# Shaping a nanobody interface against a GrpB family protein

The target is a GrpB family protein, or possibly one domain of it: MGSKAVEVMPYDESWRQDFEEICCELKTALGKLALRIEHVGSTSVKGLSAKPVIDIDVVIKDYTVFDEVITALENRGYYYEGDLGIPEREAFGYVGREHLMKHHLYVCPENSRELKRHLLFRDHLRSHPEDAAEYSRIKEEGAALYPEDMDSYIKHKSPFIEKIYKEIGI

The starting binder is a 118-residue nanobody (VHH): QVQLQESGGGLVQAGGSLRLSCAASGTTISNYNMGWYRQAPGKERELVAGISVNGRALYADSVKSRFTISRDNAKNTVYLQMNSLKPEDTAVYYCAAVRVGSPDIDYWGQGTQVTVSS

A model of the two together, with the target as the first chain:
Amino acid sequence: MGSKAVEVMPYDESWRQDFEEICCELKTALGKLALRIEHVGSTSVKGLSAKPVIDIDVVIKDYTVFDEVITALENRGYYYEGDLGIPEREAFGYVGREHLMKHHLYVCPENSRELKRHLLFRDHLRSHPEDAAEYSRIKEEGAALYPEDMDSYIKHKSPFIEKIYKEIGI
Amino acid sequence: QVQLQESGGGLVQAGGSLRLSCAASGTTISNYNMGWYRQAPGKERELVAGISVNGRALYADSVKSRFTISRDNAKNTVYLQMNSLKPEDTAVYYCAAVRVGSPDIDYWGQGTQVTVSS
């Protein structure tokens, strides 16, 4: 079994607090190394159905501080996993940390194209409830069609995501 | 079918040592962050040690300096060397695998009992 069950649920109000708890630990670990810590992805949009995983972008000045960032995060139980094929979006994994909600941790330099895409997409959905509702429907349809097939689920969502990117110019 | 099989548990006198092994089958561990958890009677399962795909290790404060986690990707096996054992280390020890990029534990082992007598 290499794939997990696809899980999509209605927006949960507790996700804001879950992000804040993770953010608090990250601020403690990183101090001034983190310029900002952004809640991104679907759990950052009120009313949007989502996989119950908090997506986080830590913003840093540039790569001159990245070795320090790696060390600080490793002292808190995170592991650097590379960019996983997406430039200027550095992934960190973990084993343990069950006191925190499930999350994806990314570190991006301030001028990262991926950071900009994450923020513009989030901000668009926050201000366009009809698009958020359509995205919820598409996710729920995909989860019903492909409950054990994450790759097909992702392909099901891609046309909508691309449509929004085109509309907002990214 | 992926399986994680722990071995090396047993009864040991306080101050003694044990080495646990976690052999994987049905997948290779090279794409997994690996961990050892333990659960004592009446307690929640807790992380003891973790090791990344790149060999970076972390430890619970209660076992730091006494336990060492390691991995041998060629043998598809993760180890936990447990030195200076205390009665408080008595628990069932579980191996866990987390695929790179995933926030979830994908696989658990069946567990192996470690009992430390005073």

Numbering runs sequentially along each chain rather than following an antibody scheme. All structures here are computed, and every outcome is a prediction drawn from the modelled interface, not a measurement.

The site includes the target's strand residues Tyr79, Glu81 and His104, Glu74 on a helix, and loop residues such as Val95 and Lys102. The nanobody's CDR2 lies along target Tyr79, and Asn33 of CDR1 hydrogen-bonds to target Glu81. Framework residues Tyr37 and Leu47 cover target Val95, while CDR3 reaches from target Glu81 and Leu84 across to Lys102 and Lys4.

## 1. V100P

The CDR3 substitution V100P underperforms the starting design in silico by a wide margin. Binder Val100 rests against target Glu81 and Leu84, but the proline mutant cannot be placed reliably on the target. Proline restricts the backbone and removes its amide hydrogen, which may distort the loop.

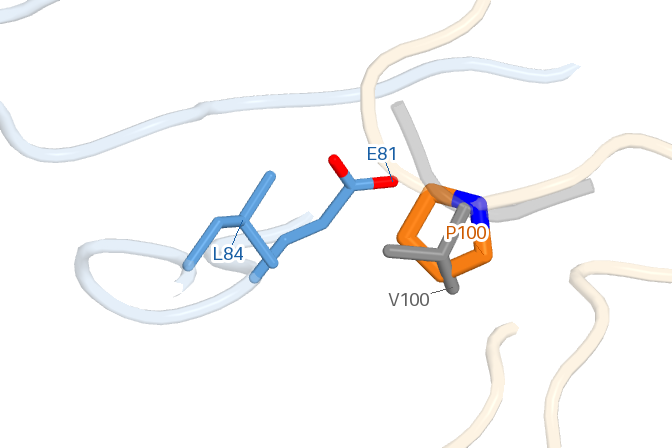
V100P beside target Glu81 and Leu84, with the old side chain gray, the new one orange and target residues blue. The close-ups each come from a single predicted structure, whose polar contacts are dashed; the discussion ignores those that don't recur across predictions.

## 2. S52D and D104L

Pairing S52D in CDR2 with D104L in CDR3 also underperforms badly in silico. Binder Ser52 originally lies against target Tyr79, and Asp104 forms salt bridges with target Lys4 and Lys102. No dependable complex emerges for the mutant. Leucine cannot pair with lysine charges, and aspartate may be awkward to bury beside an aromatic ring, so either could be responsible.

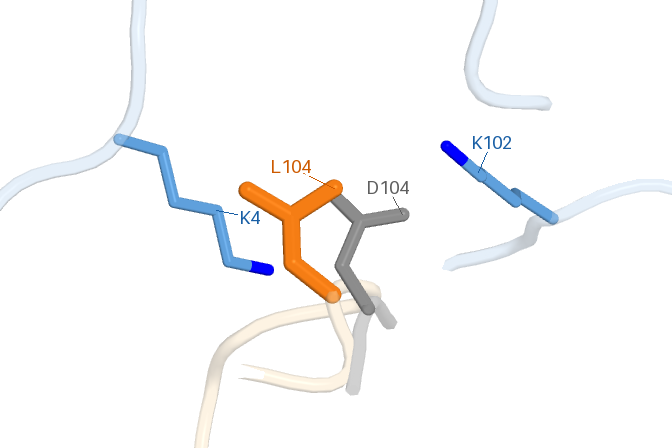
D104L near target Lys4 and Lys102, with the mutant laid onto the earlier design's pose.

## 3. L58W, V98M and D104E

With L58W in CDR2 and V98M and D104E in CDR3, the mutant heavily underperforms in silico. Binder Leu58 normally contacts target Gly77 and Tyr79, Val98 meets Val95, and Asp104 pairs with the lysines. All three side chains grow, and the binding mode becomes uncertain. Crowding is plausible, but its source cannot be singled out.

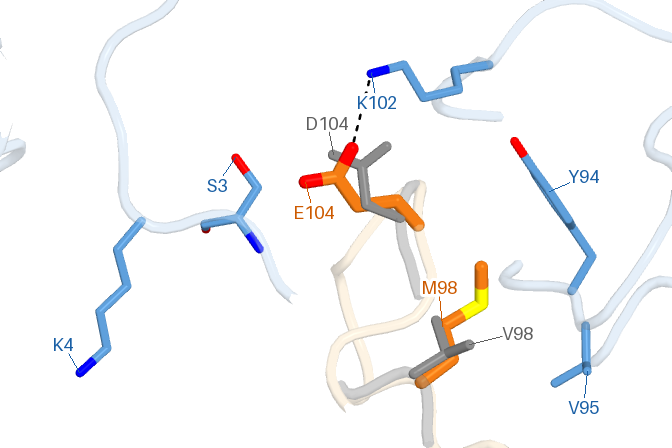
D104E and V98M with target Ser3, Lys4, Tyr94, Val95 and Lys102.

## 4. V100Y

V100Y underperforms in silico, leaving the starting nanobody as the best design so far. Binder Tyr100 touches target Glu81 and Leu84 just as valine does, and binder Asp104 even gains a salt bridge to target Lys51. These contacts do not explain the decline, though compact valine may simply fit better.

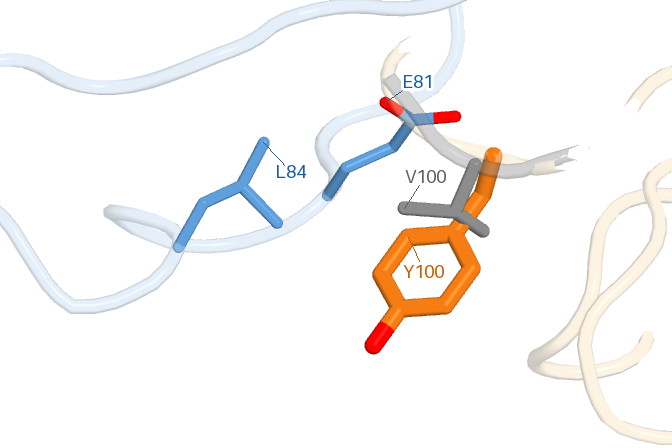
V100Y next to target Glu81 and Leu84.

## 5. Y107D

The CDR3 mutant Y107D outperforms the start in silico and becomes the best design so far. Neither tyrosine nor aspartate at this position keeps a lasting contact with the target, but binder Asp104 gains a salt bridge to target Lys51. The benefit is probably indirect, through loop shape or charge. That same bridge appears with V100Y, so it alone does not guarantee improvement.

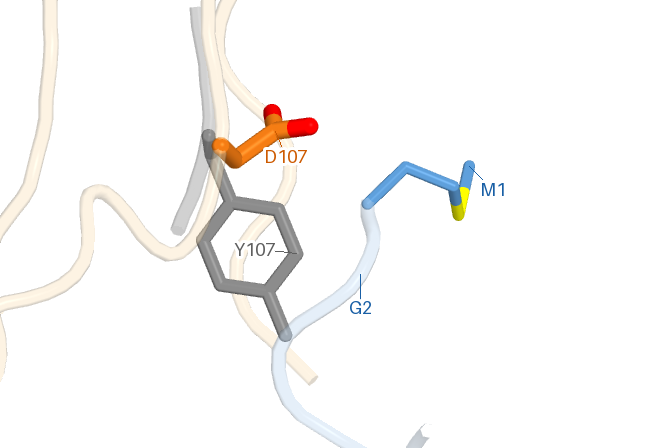
Y107D with target Met1 and Gly2.

## 6. D106S

Adding D106S outperforms the Y107D design in silico, and the substitution is kept. Binder Asp106, which pairs with target Lys4 at the start, by now only grazes target Met1 and Ser3. Serine makes no persistent contact. Removing an unpartnered charge beside binder Asp107 may help, although the contacts offer no direct explanation.

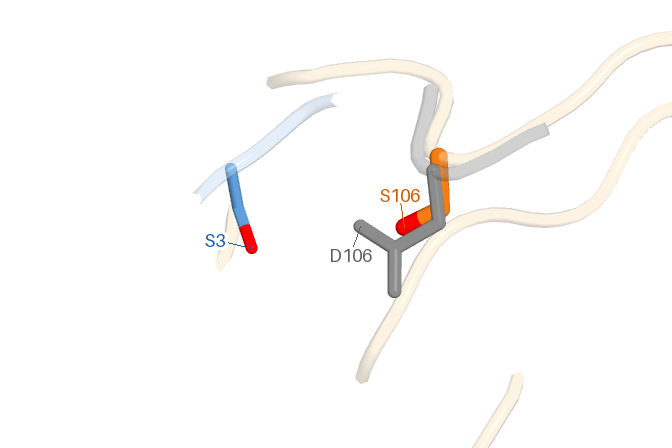
D106S near target Ser3.

## 7. G101P

G101P underperforms the best design so far in silico, and the drop is large. The backbone of binder Gly101 in CDR3 hydrogen-bonds to target Glu81, whereas the mutant yields no trustworthy complex. Proline lacks an amide hydrogen and cannot adopt many of glycine's conformations, so it probably disrupts this bond or the loop presenting it.

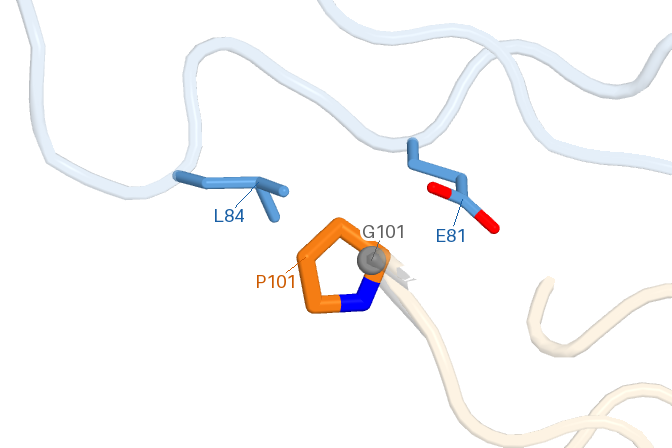
G101P by target Glu81 and Leu84, with the mutant laid onto the earlier design's pose.

## 8. G50Y, P103V and D104E

Together, G50Y, P103V and D104E sharply underperform in silico. Binder Gly50 in CDR2 makes a backbone hydrogen bond to target Tyr79. In CDR3, Pro103 nestles among target Val53, Lys102 and His104, and Asp104 bridges Lys51 and Lys102. The mutant's placement is unreliable. A ring replacing glycine could obstruct the interface, and losing proline could loosen the loop, but neither effect is isolated.

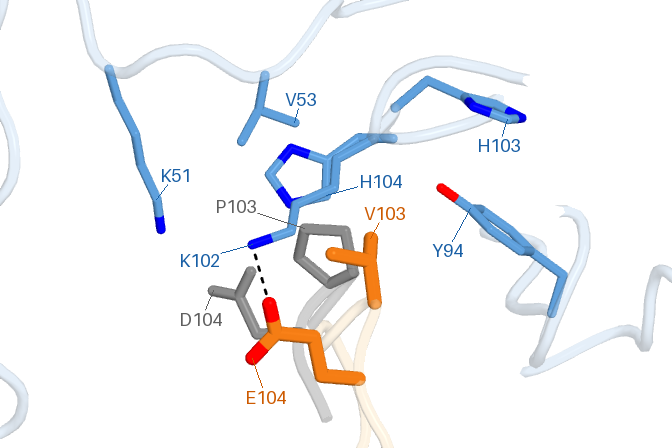
P103V and D104E among target Lys51, Val53, Tyr94, Lys102, His103 and His104.

## 9. N33Y

In CDR1, N33Y underperforms in silico by a long way. Binder Asn33 both leans on target Tyr79 and hydrogen-bonds to Glu81, and with tyrosine no convincing complex forms. The much larger side chain probably cannot reproduce that short polar link in the available space.

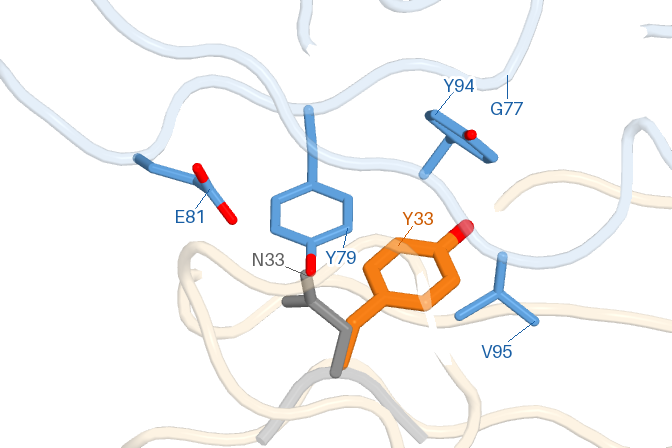
N33Y with target Gly77, Tyr79, Glu81, Tyr94 and Val95.

## 10. G35I

Another CDR1 substitution, G35I, underperforms severely in silico. Binder Gly35 only brushes target Val95, yet isoleucine leaves the model without a credible binding mode. Glycine may be providing room for the target's valine: a faint contact need not mark a cavity that can be filled.

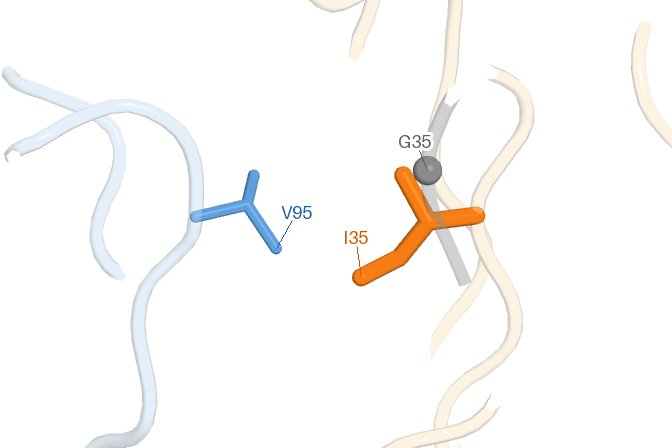
G35I facing target Val95.

## 11. S52N and R56L

The CDR2 double mutant S52N and R56L underperforms in silico. Binder Asn52 keeps serine's contact with target Tyr79. Leu56 gives up arginine's salt bridge to target Glu74 but lies against both Glu74 and Tyr79. Elsewhere, binder Val100 loses touch with target Leu84. Either loss might matter, and the two substitutions cannot be separated here.

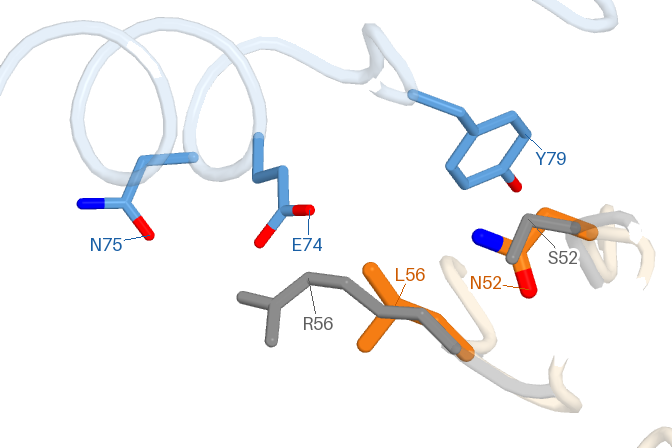
R56L and S52N near target Glu74, Asn75 and Tyr79.

## 12. L58P

L58P underperforms in silico as well, so the best design so far still carries only Y107D and D106S. Binder Pro58 retains leucine's contact with target Tyr79 but not with Gly77. Binder Arg56 now reaches Tyr79, while Gly50 loses its backbone hydrogen bond to it. Proline may disturb the CDR2 strand that lines up these groups.

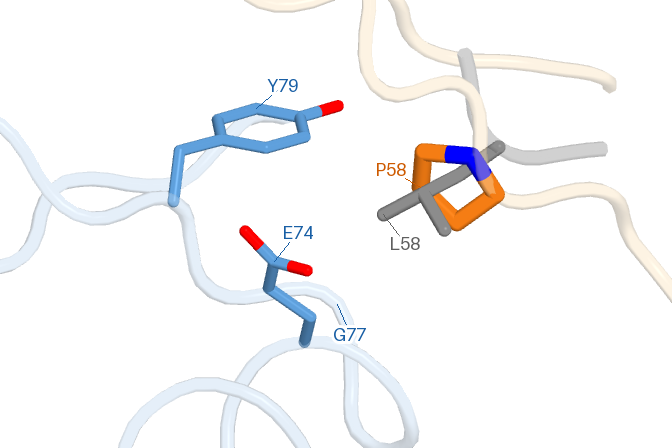
L58P with target Glu74, Gly77 and Tyr79.

## 13. N54G, L58N and D104E

Combining N54G and L58N in CDR2 with D104E outperforms the best design so far in silico, and all three are carried forward. Binder position 54 gives up only a glancing contact with target Tyr80. Asn58 loses leucine's contact with target Gly77 but stays against Tyr79 and adds a hydrogen bond to it, which may offset the loss of binder Gly50's bond.

Binder Glu104 keeps the salt bridges to target Lys51 and Lys102, despite approaching the like charge of target Glu7, and Pro103 gains contact with target His103. No single substitution can claim the gain. However, glutamate is evidently tolerated here, which casts suspicion on its companions in mutants 3 and 8.

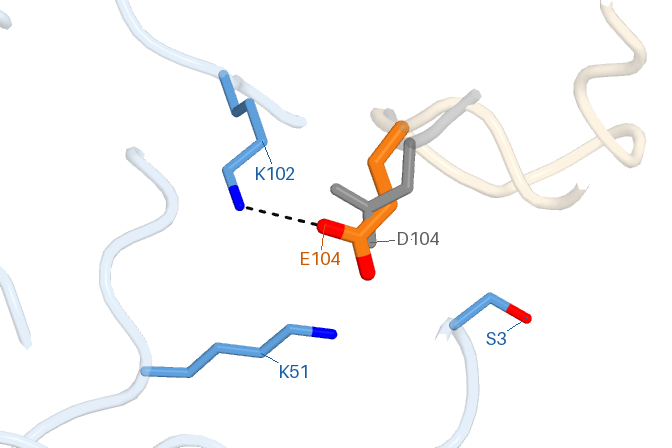
D104E with target Ser3, Lys51 and Lys102.

## 14. S106A

S106A underperforms the new best design in silico. Binder Ser106 only skims target Met1 in this background, and alanine has no regular partner. Binder Glu104 also loses its salt bridge to target Lys102. Since serine fares better than both aspartate and alanine, a small, neutral hydroxyl may help position this stretch of CDR3.

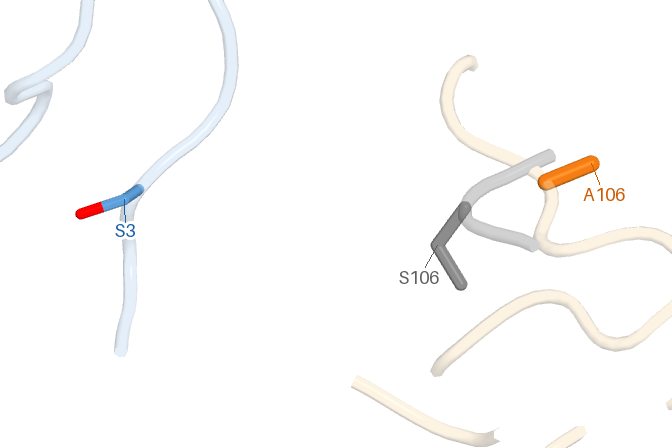
S106A near target Ser3.

## 15. S52G and R56L

S52G with R56L outperforms in silico, giving a new best design so far. Binder Gly52 has less contact with target Tyr79 than serine does, while Leu56 again trades the Glu74 salt bridge for contact with target Glu74 and Tyr79. Binder Gly50 regains its backbone hydrogen bond to Tyr79, and Glu104 is no longer close to target Glu7.

The contrast with mutant 11 suggests that glycine at 52 lets CDR2 settle around the tyrosine where asparagine does not. The background has also changed, so this remains an inference.

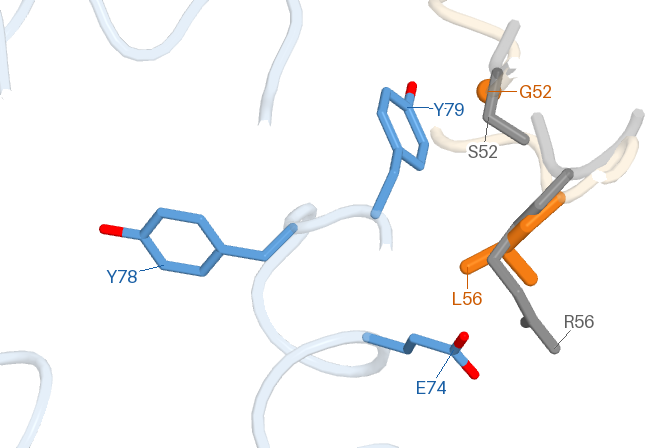
R56L and S52G with target Glu74, Tyr78 and Tyr79.

## 16. V98F

In silico, V98F underperforms the best design so far and is not kept. Binder Phe98 contacts target Val95 as valine does, but binder Pro103 loses a backbone hydrogen bond to target Tyr94, and Glu104 again approaches target Glu7. The bulkier ring probably displaces CDR3.

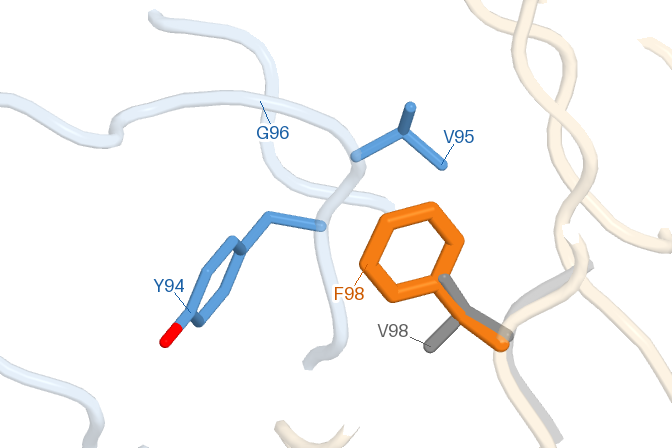
V98F against target Tyr94, Val95 and Gly96.

## What this target wants from a binder

The overall best is mutant 15, carrying S52G, N54G, R56L, L58N, D104E, D106S and Y107D. It greatly outperforms the start in silico, and its interface is modelled with confidence.

Its sequence is: QVQLQESGGGLVQAGGSLRLSCAASGTTISNYNMGWYRQAPGKERELVAGIGVGGLANYADSVKSRFTISRDNAKNTVYLQMNSLKPEDTAVYYCAAVRVGSPEISDWGQGTQVTVSS

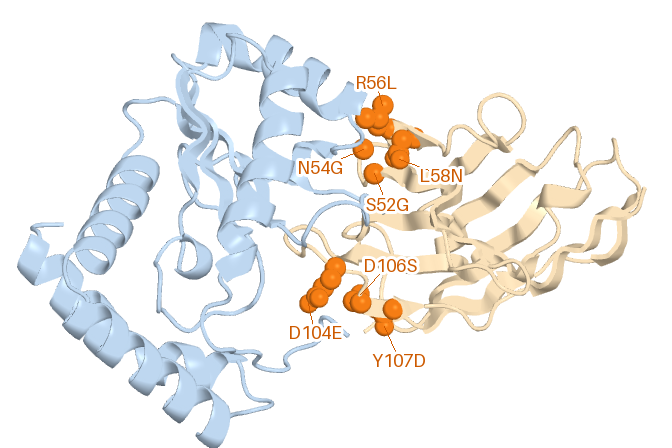
The final complex, with the target pale blue, the binder pale orange and side chains that differ from the start as orange spheres.

Around target Tyr79, the predictions favor a close-fitting CDR2. Binder Gly50 and Ile51 supply backbone hydrogen bonds, Asn58 adds a polar link, and Leu56 provides nonpolar contact alongside a small Gly52. Target Glu81 is best served by binder Asn33 and the Gly101 backbone, with compact Val100 reaching target Leu84.

At target Val95, the models favor binder Val98 and an open Gly35. Framework Tyr37 and Leu47, never varied, complete this patch, with Tyr37 hydrogen-bonding to target Gly96 and Glu98. Near target Lys102, the favored design keeps Pro103 and an acidic side chain at binder position 104, supported by Ser106 and Asp107 with little direct contact.

The predictions disfavor proline at binder positions 58, 100 and 101, and extra bulk at 33, 35, 98 and 100. They mostly reward small or polar side chains that preserve the existing fit.